# Mutating a nanobody against a Chryseobacterium DUF6876 family protein

The target is a DUF6876 family protein from Chryseobacterium.

Target sequence: MMVRKALKNSANDLYDFYQYPEELHSYRGLISITLGIHDLITEENCSWILDVILENQQTLSDHNIQIWELYRIGQDTFNLTGSTDNGEVIFTCENQKFKSFWDYLQIIKKGYLLCLPVERNIY

Starting nanobody, numbered sequentially along the chain: QVQLVESGGGLVQAGGTLKLSCAASGSTLGFLYMAWYRQAPGKQRELVASITFLGRTAYADSVKGRFTISKDNAENTLYLRMNSLKPEDTAVYYCKANGYSGEGLPDYWGQGTQVTVSS

Predicted complex (target, then binder):
């Protein structure tokens, strides 16, 4: 997990104020997303991350808890990984072109819900 | 209630072209995976072509370069364009889709459409 040591600025710190359950949103008729995820993908233009998550669920859905991490590796270049709750990497998508102010983002998949880390225990 | 209905089959001479369609209906249709299968008399049903949620395609070796799978999300329709048809392509062609809901990856199948390729 060497790339985590280089990360300095997390999007999760910008979106850490979701403290109460809210009505869930449907994403593409396939999965529920929290208000935090909805706001994140709208404001940061990063819905493509959710699309990659969904694209791979035919093979990954047996992992009920998935930790999805986007992390910077260059100026406008990121890697995306999916891991189990135990830290086993089960998916990698490298060299993604993406522009953001921040260097790191974690999204949690709990069954058929996507949420931010701050929301993990609310739902 | 998801329903899949195939059309576009028929009789065609070897070397010909057909375009199969599969119309999907039901409330709020999201599919992670759609595919065409075929079954010739006395044989097992086999995968012909598939397309993922983001549009990545795969083909059986026997049809690569001749068949093209595609989908129209606005019309909720799956297509198979079949070029350079051979007698060995004769089969019933089935549309398959996989949903993604709180109970897993349910399979939906159409009733099939016959394709007959004469020599």
């Amino acid at each position: 997990m060497m790339v985590r040591k280089a990360l300095k600025n997390s999007a999760n710190d910008l979106y850490d104020f979701y403290q109460y359950p809210e009505e869930l949103h449907s994403y593409r008729g396939l999965i529920s997303i929290t208000l935090g995820i909805h706001d994140l993908i709208t404001e940061e233009n990063c819905s493509w991350i959710l699309d990659v998550i969904l694209e791979n669920q035919q093979t990954l859905s047996d992992h009920n808890i998935q930790i999805w991490e986007l992390y910077r590796i260059g100026q406008d270049t990121f890697n995306l990984t999916g891991s189990t709750d135990n830290g086993e990497v089960i998916f990698t998508c490298e060299n993604q072109k993406f522009k953001s102010f921040w260097d790191y983002l974690q999204i949690i998949k709990k069954g058929y819900l996507l949420c931010l880390p701050v929301e993990r225990n609310i739902y | 209630q998801v329903q899949l209905v195939e059309s576009g089959g028929g009789l065609v001479q070897a070397g010909g072209t057909l375009k199969l369609s599969c119309a999907a209906s039901g409330s709020t249709l999201g599919f992670l995976y759609m595919a065409w299968y075929r079954q010739a008399p006395g044989k097992q049903r086999e995968l012909v072509a598939s397309i993922t949620f983001l549009g990545r395609t795969a083909y059986a070796d026997s049809v690569k370069g001749r068949f093209t799978i595609s989908k129209d999300n606005a019309e909720n329709t799956l297509y198979l364009r079949m070029n350079s048809l051979k007698p060995e392509d004769t089969a019933v062609y089935y549309c398959k889709a996989n949903g993604y809901s709180g109970e897993g990856l349910p399979d939906y199948w159409g009733q099939g459409t016959q394709v007959t390729v004469s020599s």

All structures and binding changes described here are computed predictions, not measurements.

Round 1. The binder's R56, in CDR2, lies against target E55 and forms a salt bridge with it, while N98, in CDR3, grazes target Q58. Are R56I and N98L together likely to hurt the interaction?

Result: Yes, they are predicted to hurt it, so the starting sequence remains the working design. The variant has no reliable placement on the target. Isoleucine cannot pair with a carboxylate, which may explain the loss, though N98L could contribute.

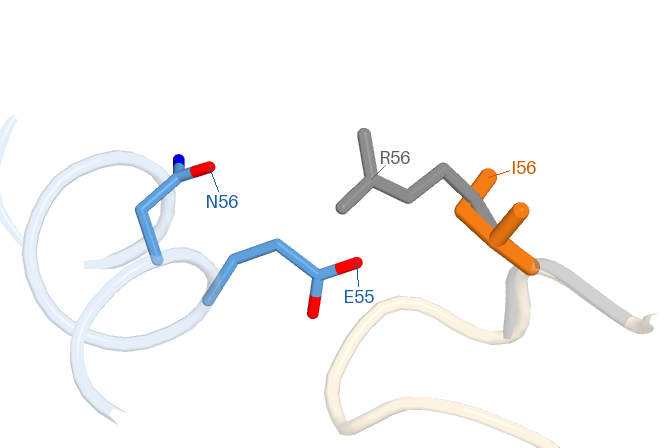
R56I overlaid on the earlier pose near target E55 and N56, with the old side chain gray, the new one orange and target residues blue. The close-ups each come from a single predicted structure, whose polar contacts are dashed; the text goes by what most predictions agree on, which may be fewer bonds.

Round 2. In the binder's CDR1, T28 brushes target G29 and Y33 rests against target Q58. Is binding enhanced by T28Q with Y33R?

Result: No, predicted binding is greatly diminished, and the pair is dropped. No trustworthy complex emerges. A flexible, charged arginine may be a poor substitute for a flat ring, but the two mutations cannot be judged separately.

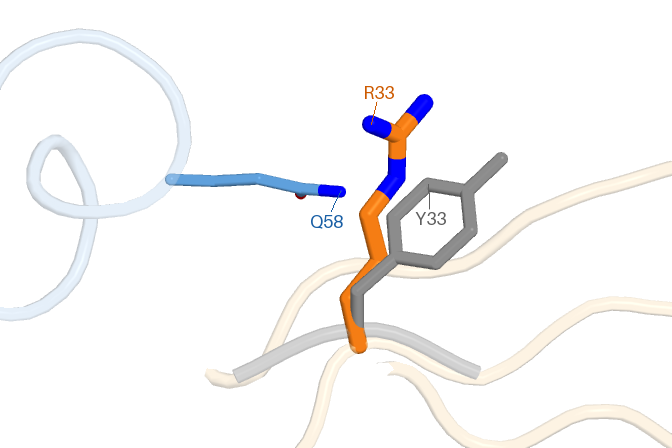
Y33R overlaid on the earlier pose beside target Q58.

Round 3. Binder L54 contacts target E55 and hydrogen-bonds to it through the backbone. Binder Y100 lies against target L30, I31, L54, Q57 and Y112 and hydrogen-bonds to K109. Do L54F and Y100R disrupt association?

Result: Yes, modelled association is severely disrupted, and neither is kept. The new contacts are uncertain. Putting a charge where a ring covers several nonpolar side chains is a plausible cause, as is the added bulk of phenylalanine.

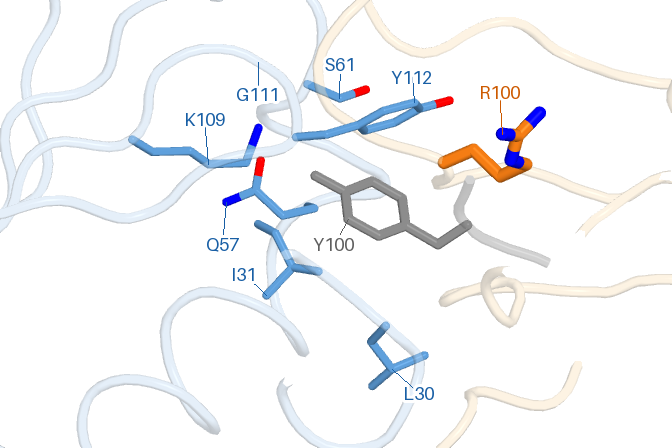
Y100R among target L30, I31, Q57, S61, K109, G111 and Y112.

Round 4. Binder F53 covers target R28, L30, D51, L54 and E55, with a backbone hydrogen bond to E55, while binder Y100 occupies the neighboring patch. With F53L and Y100W, would the complex be more or less stable?

Result: Much less stable, by prediction, so the working design stands. The variant cannot be placed with confidence. Leucine offers less surface than phenylalanine, and tryptophan is larger than tyrosine and lacks its hydroxyl, so either could spoil the fit.

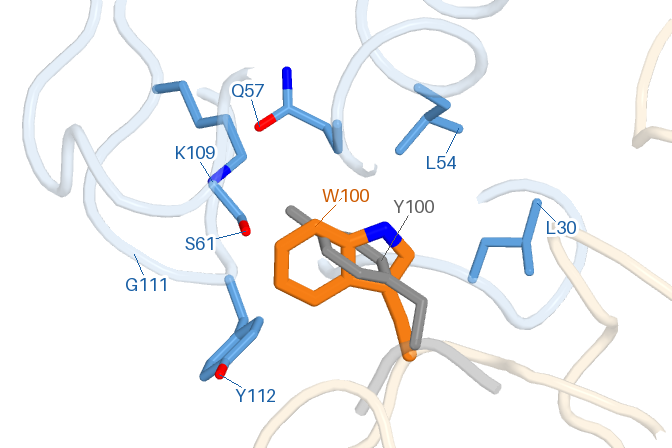
Y100W among target L30, L54, Q57, S61, K109, G111 and Y112.

Round 5. Binder R56 holds its salt bridge to target E55, and binder N98 only skims target Q58. Is the effect of R56N with N98S on affinity enhancing, neutral or detrimental?

Result: Enhancing, in the model, and both enter the working design. Binder N56 hydrogen-bonds to target E55, while S98 still hardly meets target Q58. Binder G30 gains a backbone-to-backbone hydrogen bond with target G29, and binder T52 and L105 settle against target E55 and Q57, respectively. Binder F53 and L54 lose their backbone bonds to target E55, and Y100 leaves target L30. Smaller polar side chains may let the loops reseat, though neither mutation can take sole credit.

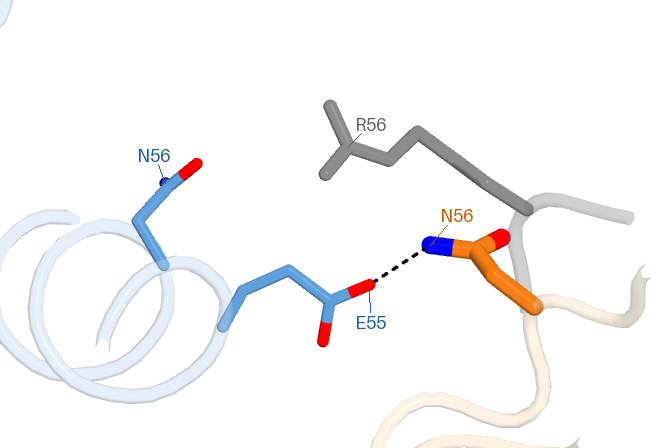
R56N beside target E55 and N56.

Round 6. The binder's E103, in CDR3, makes only glancing contact with target Y112. Is E103L an improvement over the working design?

Result: No, it is predicted to be a large step backward and is discarded. No dependable binding geometry appears. The old contact is too faint to explain the size of the loss.

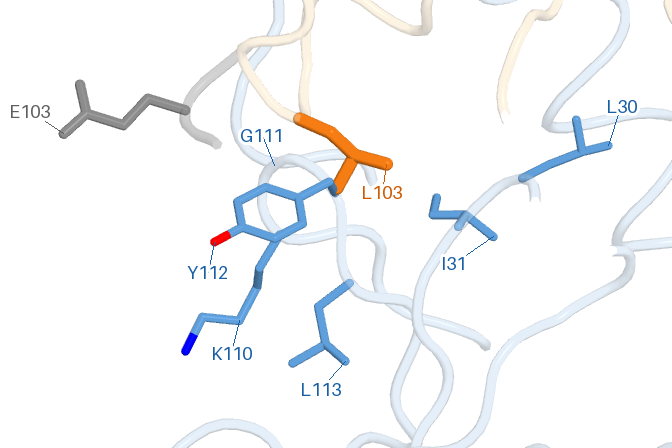
E103L overlaid on the earlier pose near target L30, I31, K110, G111, Y112 and L113.

Round 7. The binder's L29, in CDR1, just reaches target G29. Is L29N likely to hurt the interaction?

Result: No, it is expected to help, and it is carried forward. Binder N29 touches target G29 just as lightly, so contacts do not explain the gain. A polar amide may suit this edge of the interface better than leucine.

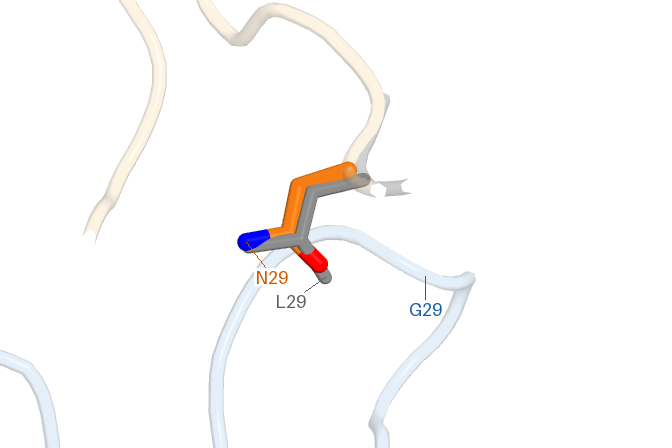
L29N beside target G29.

Round 8. Neither T28 nor E103 of the binder now has a consistent target contact. Is binding enhanced by T28I with E103D?

Result: No, computed binding is sharply diminished, and both are set aside. The variant's position on the target is unresolved. The contacts offer no explanation, although altered loop shape is a possibility.

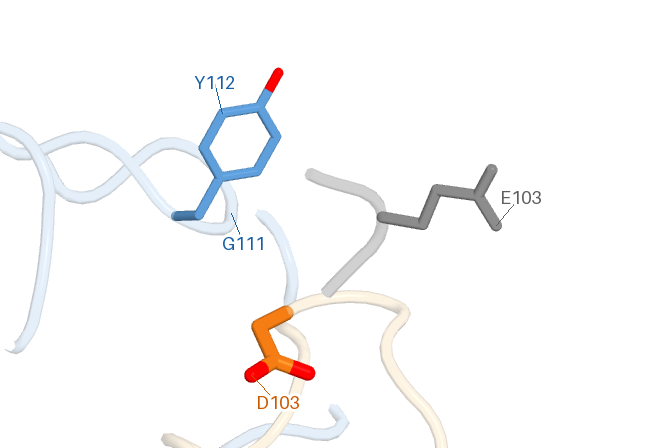
E103D overlaid on the earlier pose near target G111 and Y112.

Round 9. Binder F53 still spans target R28, L30, D51, L54 and E55. Binder Y100 meets target I31, K109 and Y112, hydrogen-bonding to K109. Do F53L and Y100L disrupt association?

Result: Yes, predicted association is weakened, so both rings stay. Binder L53 keeps target R28, L30 and L54 but no longer presses against D51 or E55, although binder L53 and L54 both form backbone bonds to target E55. Binder L100 reaches only target Q57 and Y112, and binder L105 loses target Q57 and S61. The leucines probably cover too little surface, and L100 has no hydroxyl to offer the lysine.

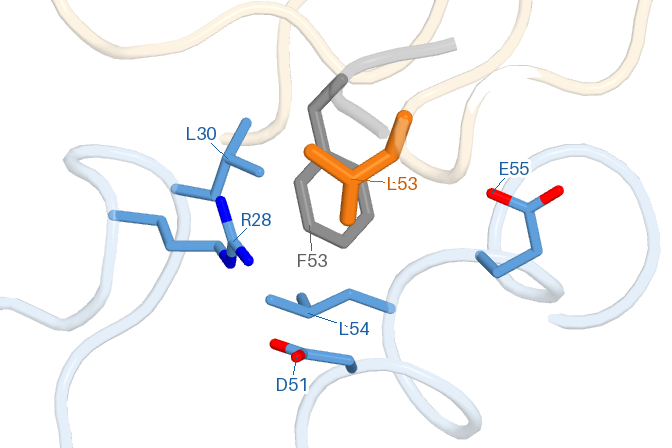
F53L among target R28, L30, D51, L54 and E55.

Round 10. Binder T52 touches and hydrogen-bonds to target E55, while binder L54 leans on target D51 and E55. Would T52M with L54Y make the complex more or less stable?

Result: Far less stable in the prediction, and the pair is rejected. No clear bound arrangement is found. Methionine removes a hydroxyl beside the target's glutamate, and either larger side chain might crowd CDR2 against the target helix.

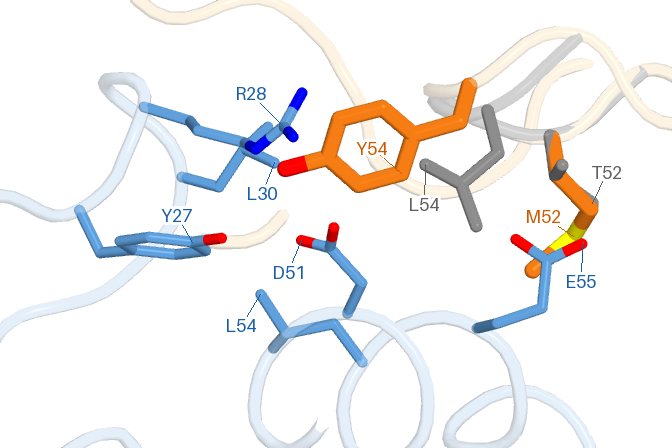
L54Y and T52M overlaid on the earlier pose near target Y27, R28, L30, D51, L54 and E55.

Round 11. Binder E103 has no lasting contact with the target. Is E103D alone enhancing, neutral or detrimental for affinity?

Result: Strongly detrimental, as modelled, so it is not adopted. Binder D103 grazes target Y112, while binder L105 comes away from target Q57 and S61. Since the charge is unchanged, the shorter side chain may be shifting CDR3. This mutation could be enough to account for round 8.

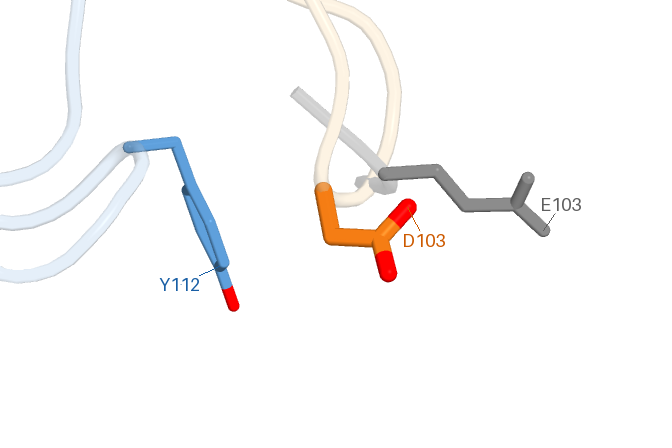
E103D beside target Y112.

Round 12. Binder G30 shares a backbone hydrogen bond with target G29, and binder F53 sits against target R28, L30, D51, L54 and E55. Is G30N with F53Y an improvement?

Result: No, it is a major step backward for predicted binding, and the working design is unchanged. The new contacts cannot be trusted. The close backbone approach may require glycine, or the added hydroxyl may fit poorly in the phenylalanine's site.

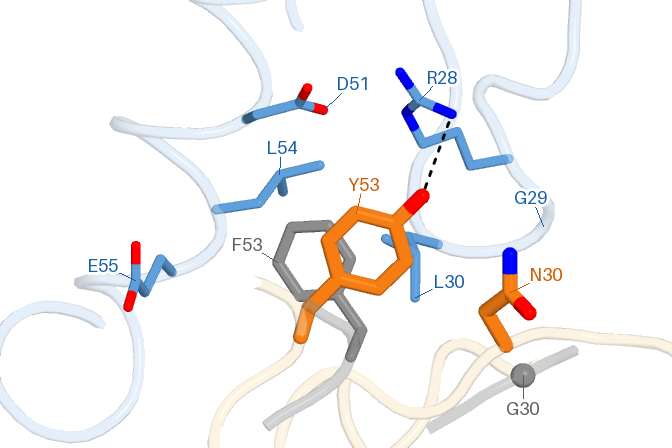
F53Y and G30N near target R28, G29, L30, D51, L54 and E55.

Round 13. Binder G30 pairs with the backbone of target G29, whereas K96, in CDR3, has no regular target partner. Are G30F and K96N likely to hurt the interaction?

Result: Yes, they are expected to hurt it badly, and neither is retained. The model settles on no convincing complex. A second loss involving G30 fits a shortage of room there, but both tests include another mutation.

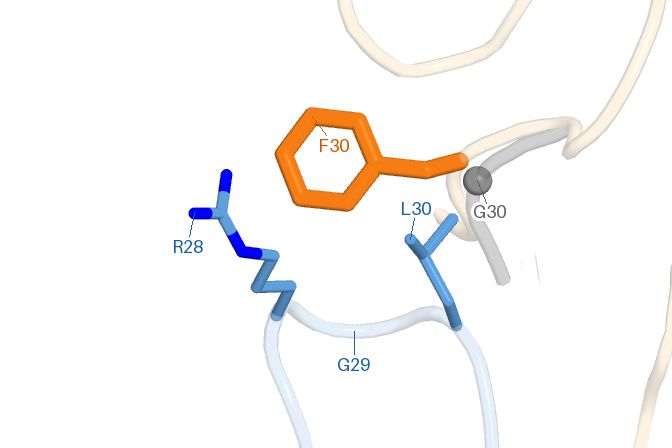
G30F overlaid on the earlier pose near target R28, G29 and L30.

Round 14. Binder E103 lacks a stable target contact, and its neighbor G104 only brushes target Y112. Is binding enhanced by E103D with G104R?

Result: Yes, predicted binding is greatly enhanced, and both join the working design. Binder D103 nestles against target G111 and hydrogen-bonds to the backbone of Y112. Binder N29 now touches and hydrogen-bonds to target Y112, and binder S98 hydrogen-bonds to target Q58. Comparison with round 11 shows that G104R makes the difference when aspartate is present. R104 itself has no persistent target contact, so it may act by reshaping CDR3.

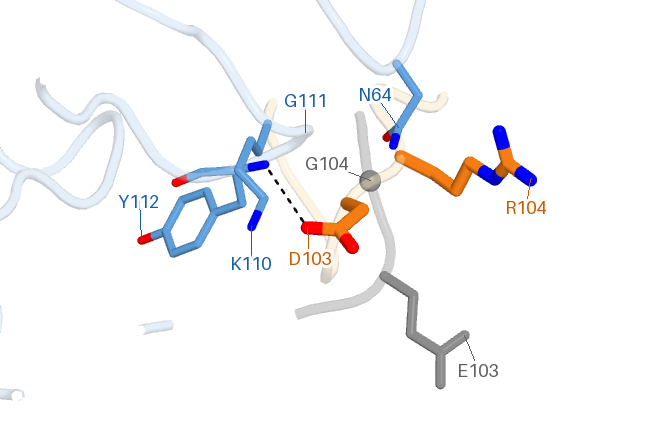
E103D and G104R near target N64, K110, G111 and Y112.

Round 15. Binder S98 hydrogen-bonds to target Q58, and binder G102 skims target Y112. Do S98N and G102E disrupt association?

Result: Yes, computed association is heavily disrupted, and the pair is dropped. The bound geometry is uncertain. Returning to asparagine may forfeit serine's hydrogen bond, while glutamate could restrict a turn that relies on glycine's flexibility.

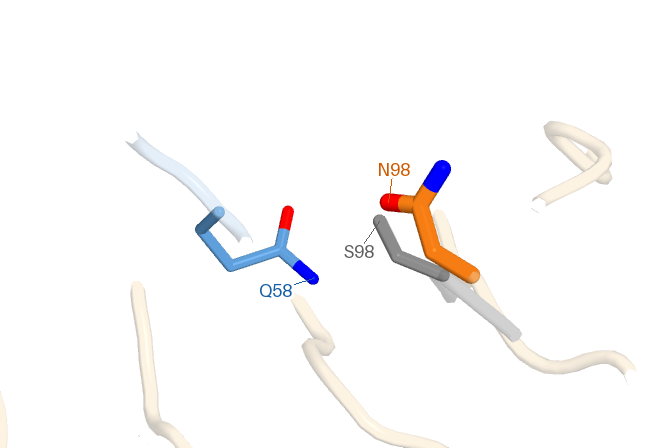
S98N beside target Q58.

Round 16. Binder Y33 rests on target Q58, and binder D103 engages target G111 and the Y112 backbone. With Y33V and D103L, would the complex be more or less stable?

Result: Much less stable, according to the model, so neither is kept. Binder V33 still meets target Q58. Binder L103 lies against target Y112 without the hydrogen bond or the G111 contact, and binder N29 loses its hold on Y112. The broken polar network is a likely cause, though the smaller valine may contribute.

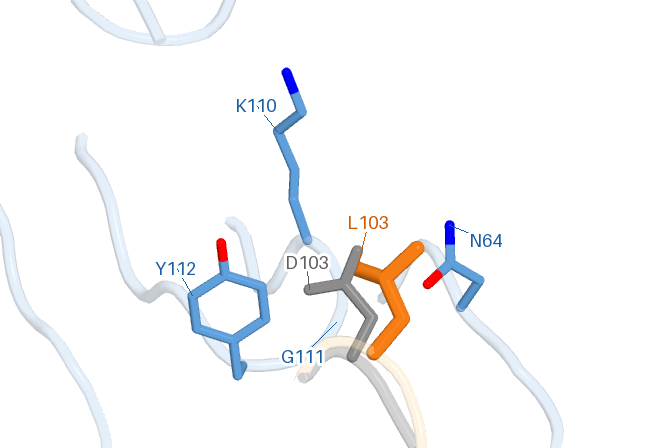
D103L near target N64, K110, G111 and Y112.

Round 17. Binder G102 has only marginal contact with target Y112. Is G102D enhancing, neutral or detrimental for affinity?

Result: Detrimental, by prediction, and glycine stays. Binder D102 touches target Y112 just as faintly, so contacts leave the loss unexplained. Reduced flexibility or a second negative charge beside binder D103 would fit both this result and round 15.

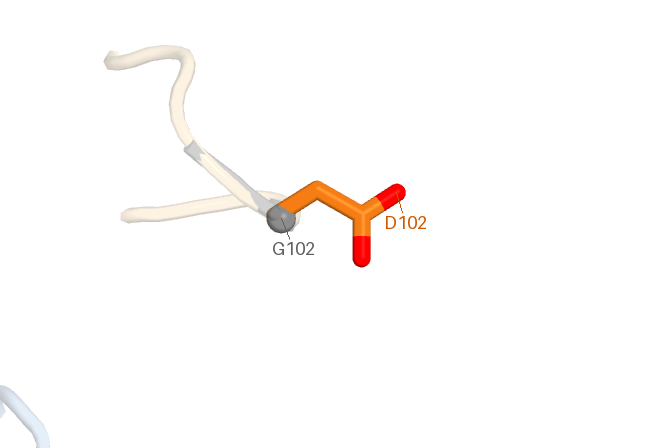
G102D, with no target residue close enough to be drawn.

The best design overall comes from round 14. It carries L29N, R56N, N98S, E103D and G104R, has a confidently modelled interface, and is predicted to bind far better than the start.

Final sequence: QVQLVESGGGLVQAGGTLKLSCAASGSTNGFLYMAWYRQAPGKQRELVASITFLGNTAYADSVKGRFTISKDNAENTLYLRMNSLKPEDTAVYYCKASGYSGDRLPDYWGQGTQVTVSS

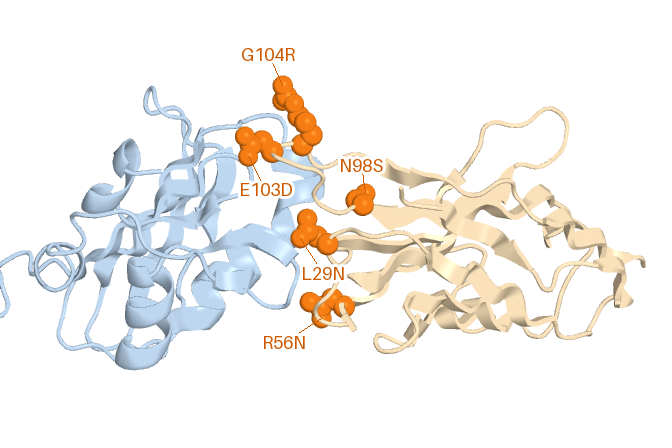
The final complex, with the target pale blue, the binder pale orange and side chains that differ from the start as orange spheres.

Against this target, the predictions favor two aromatic anchors: binder F53 across target R28, L30, D51, L54 and E55, and binder Y100 against target I31 and Y112, with a hydrogen bond to K109. Binder L32, Y33, L54 and L105 extend the packing, mostly along the target helix.

Around these anchors, they favor compact polar side chains: binder T52 and N56 for target E55, binder S98 for target Q58, and binder N29 and D103 for target Y112. D103 is favored only alongside R104. Glycine remains preferred at binder position 30, which meets the target backbone, and at position 102.

The predictions argue against replacing the aromatic anchors, enlarging binder positions 30, 52 or 54, or placing an acid at 102 or leucine at 103. Only the last two warnings are backed by single mutations; the others rest on paired changes and are less certain.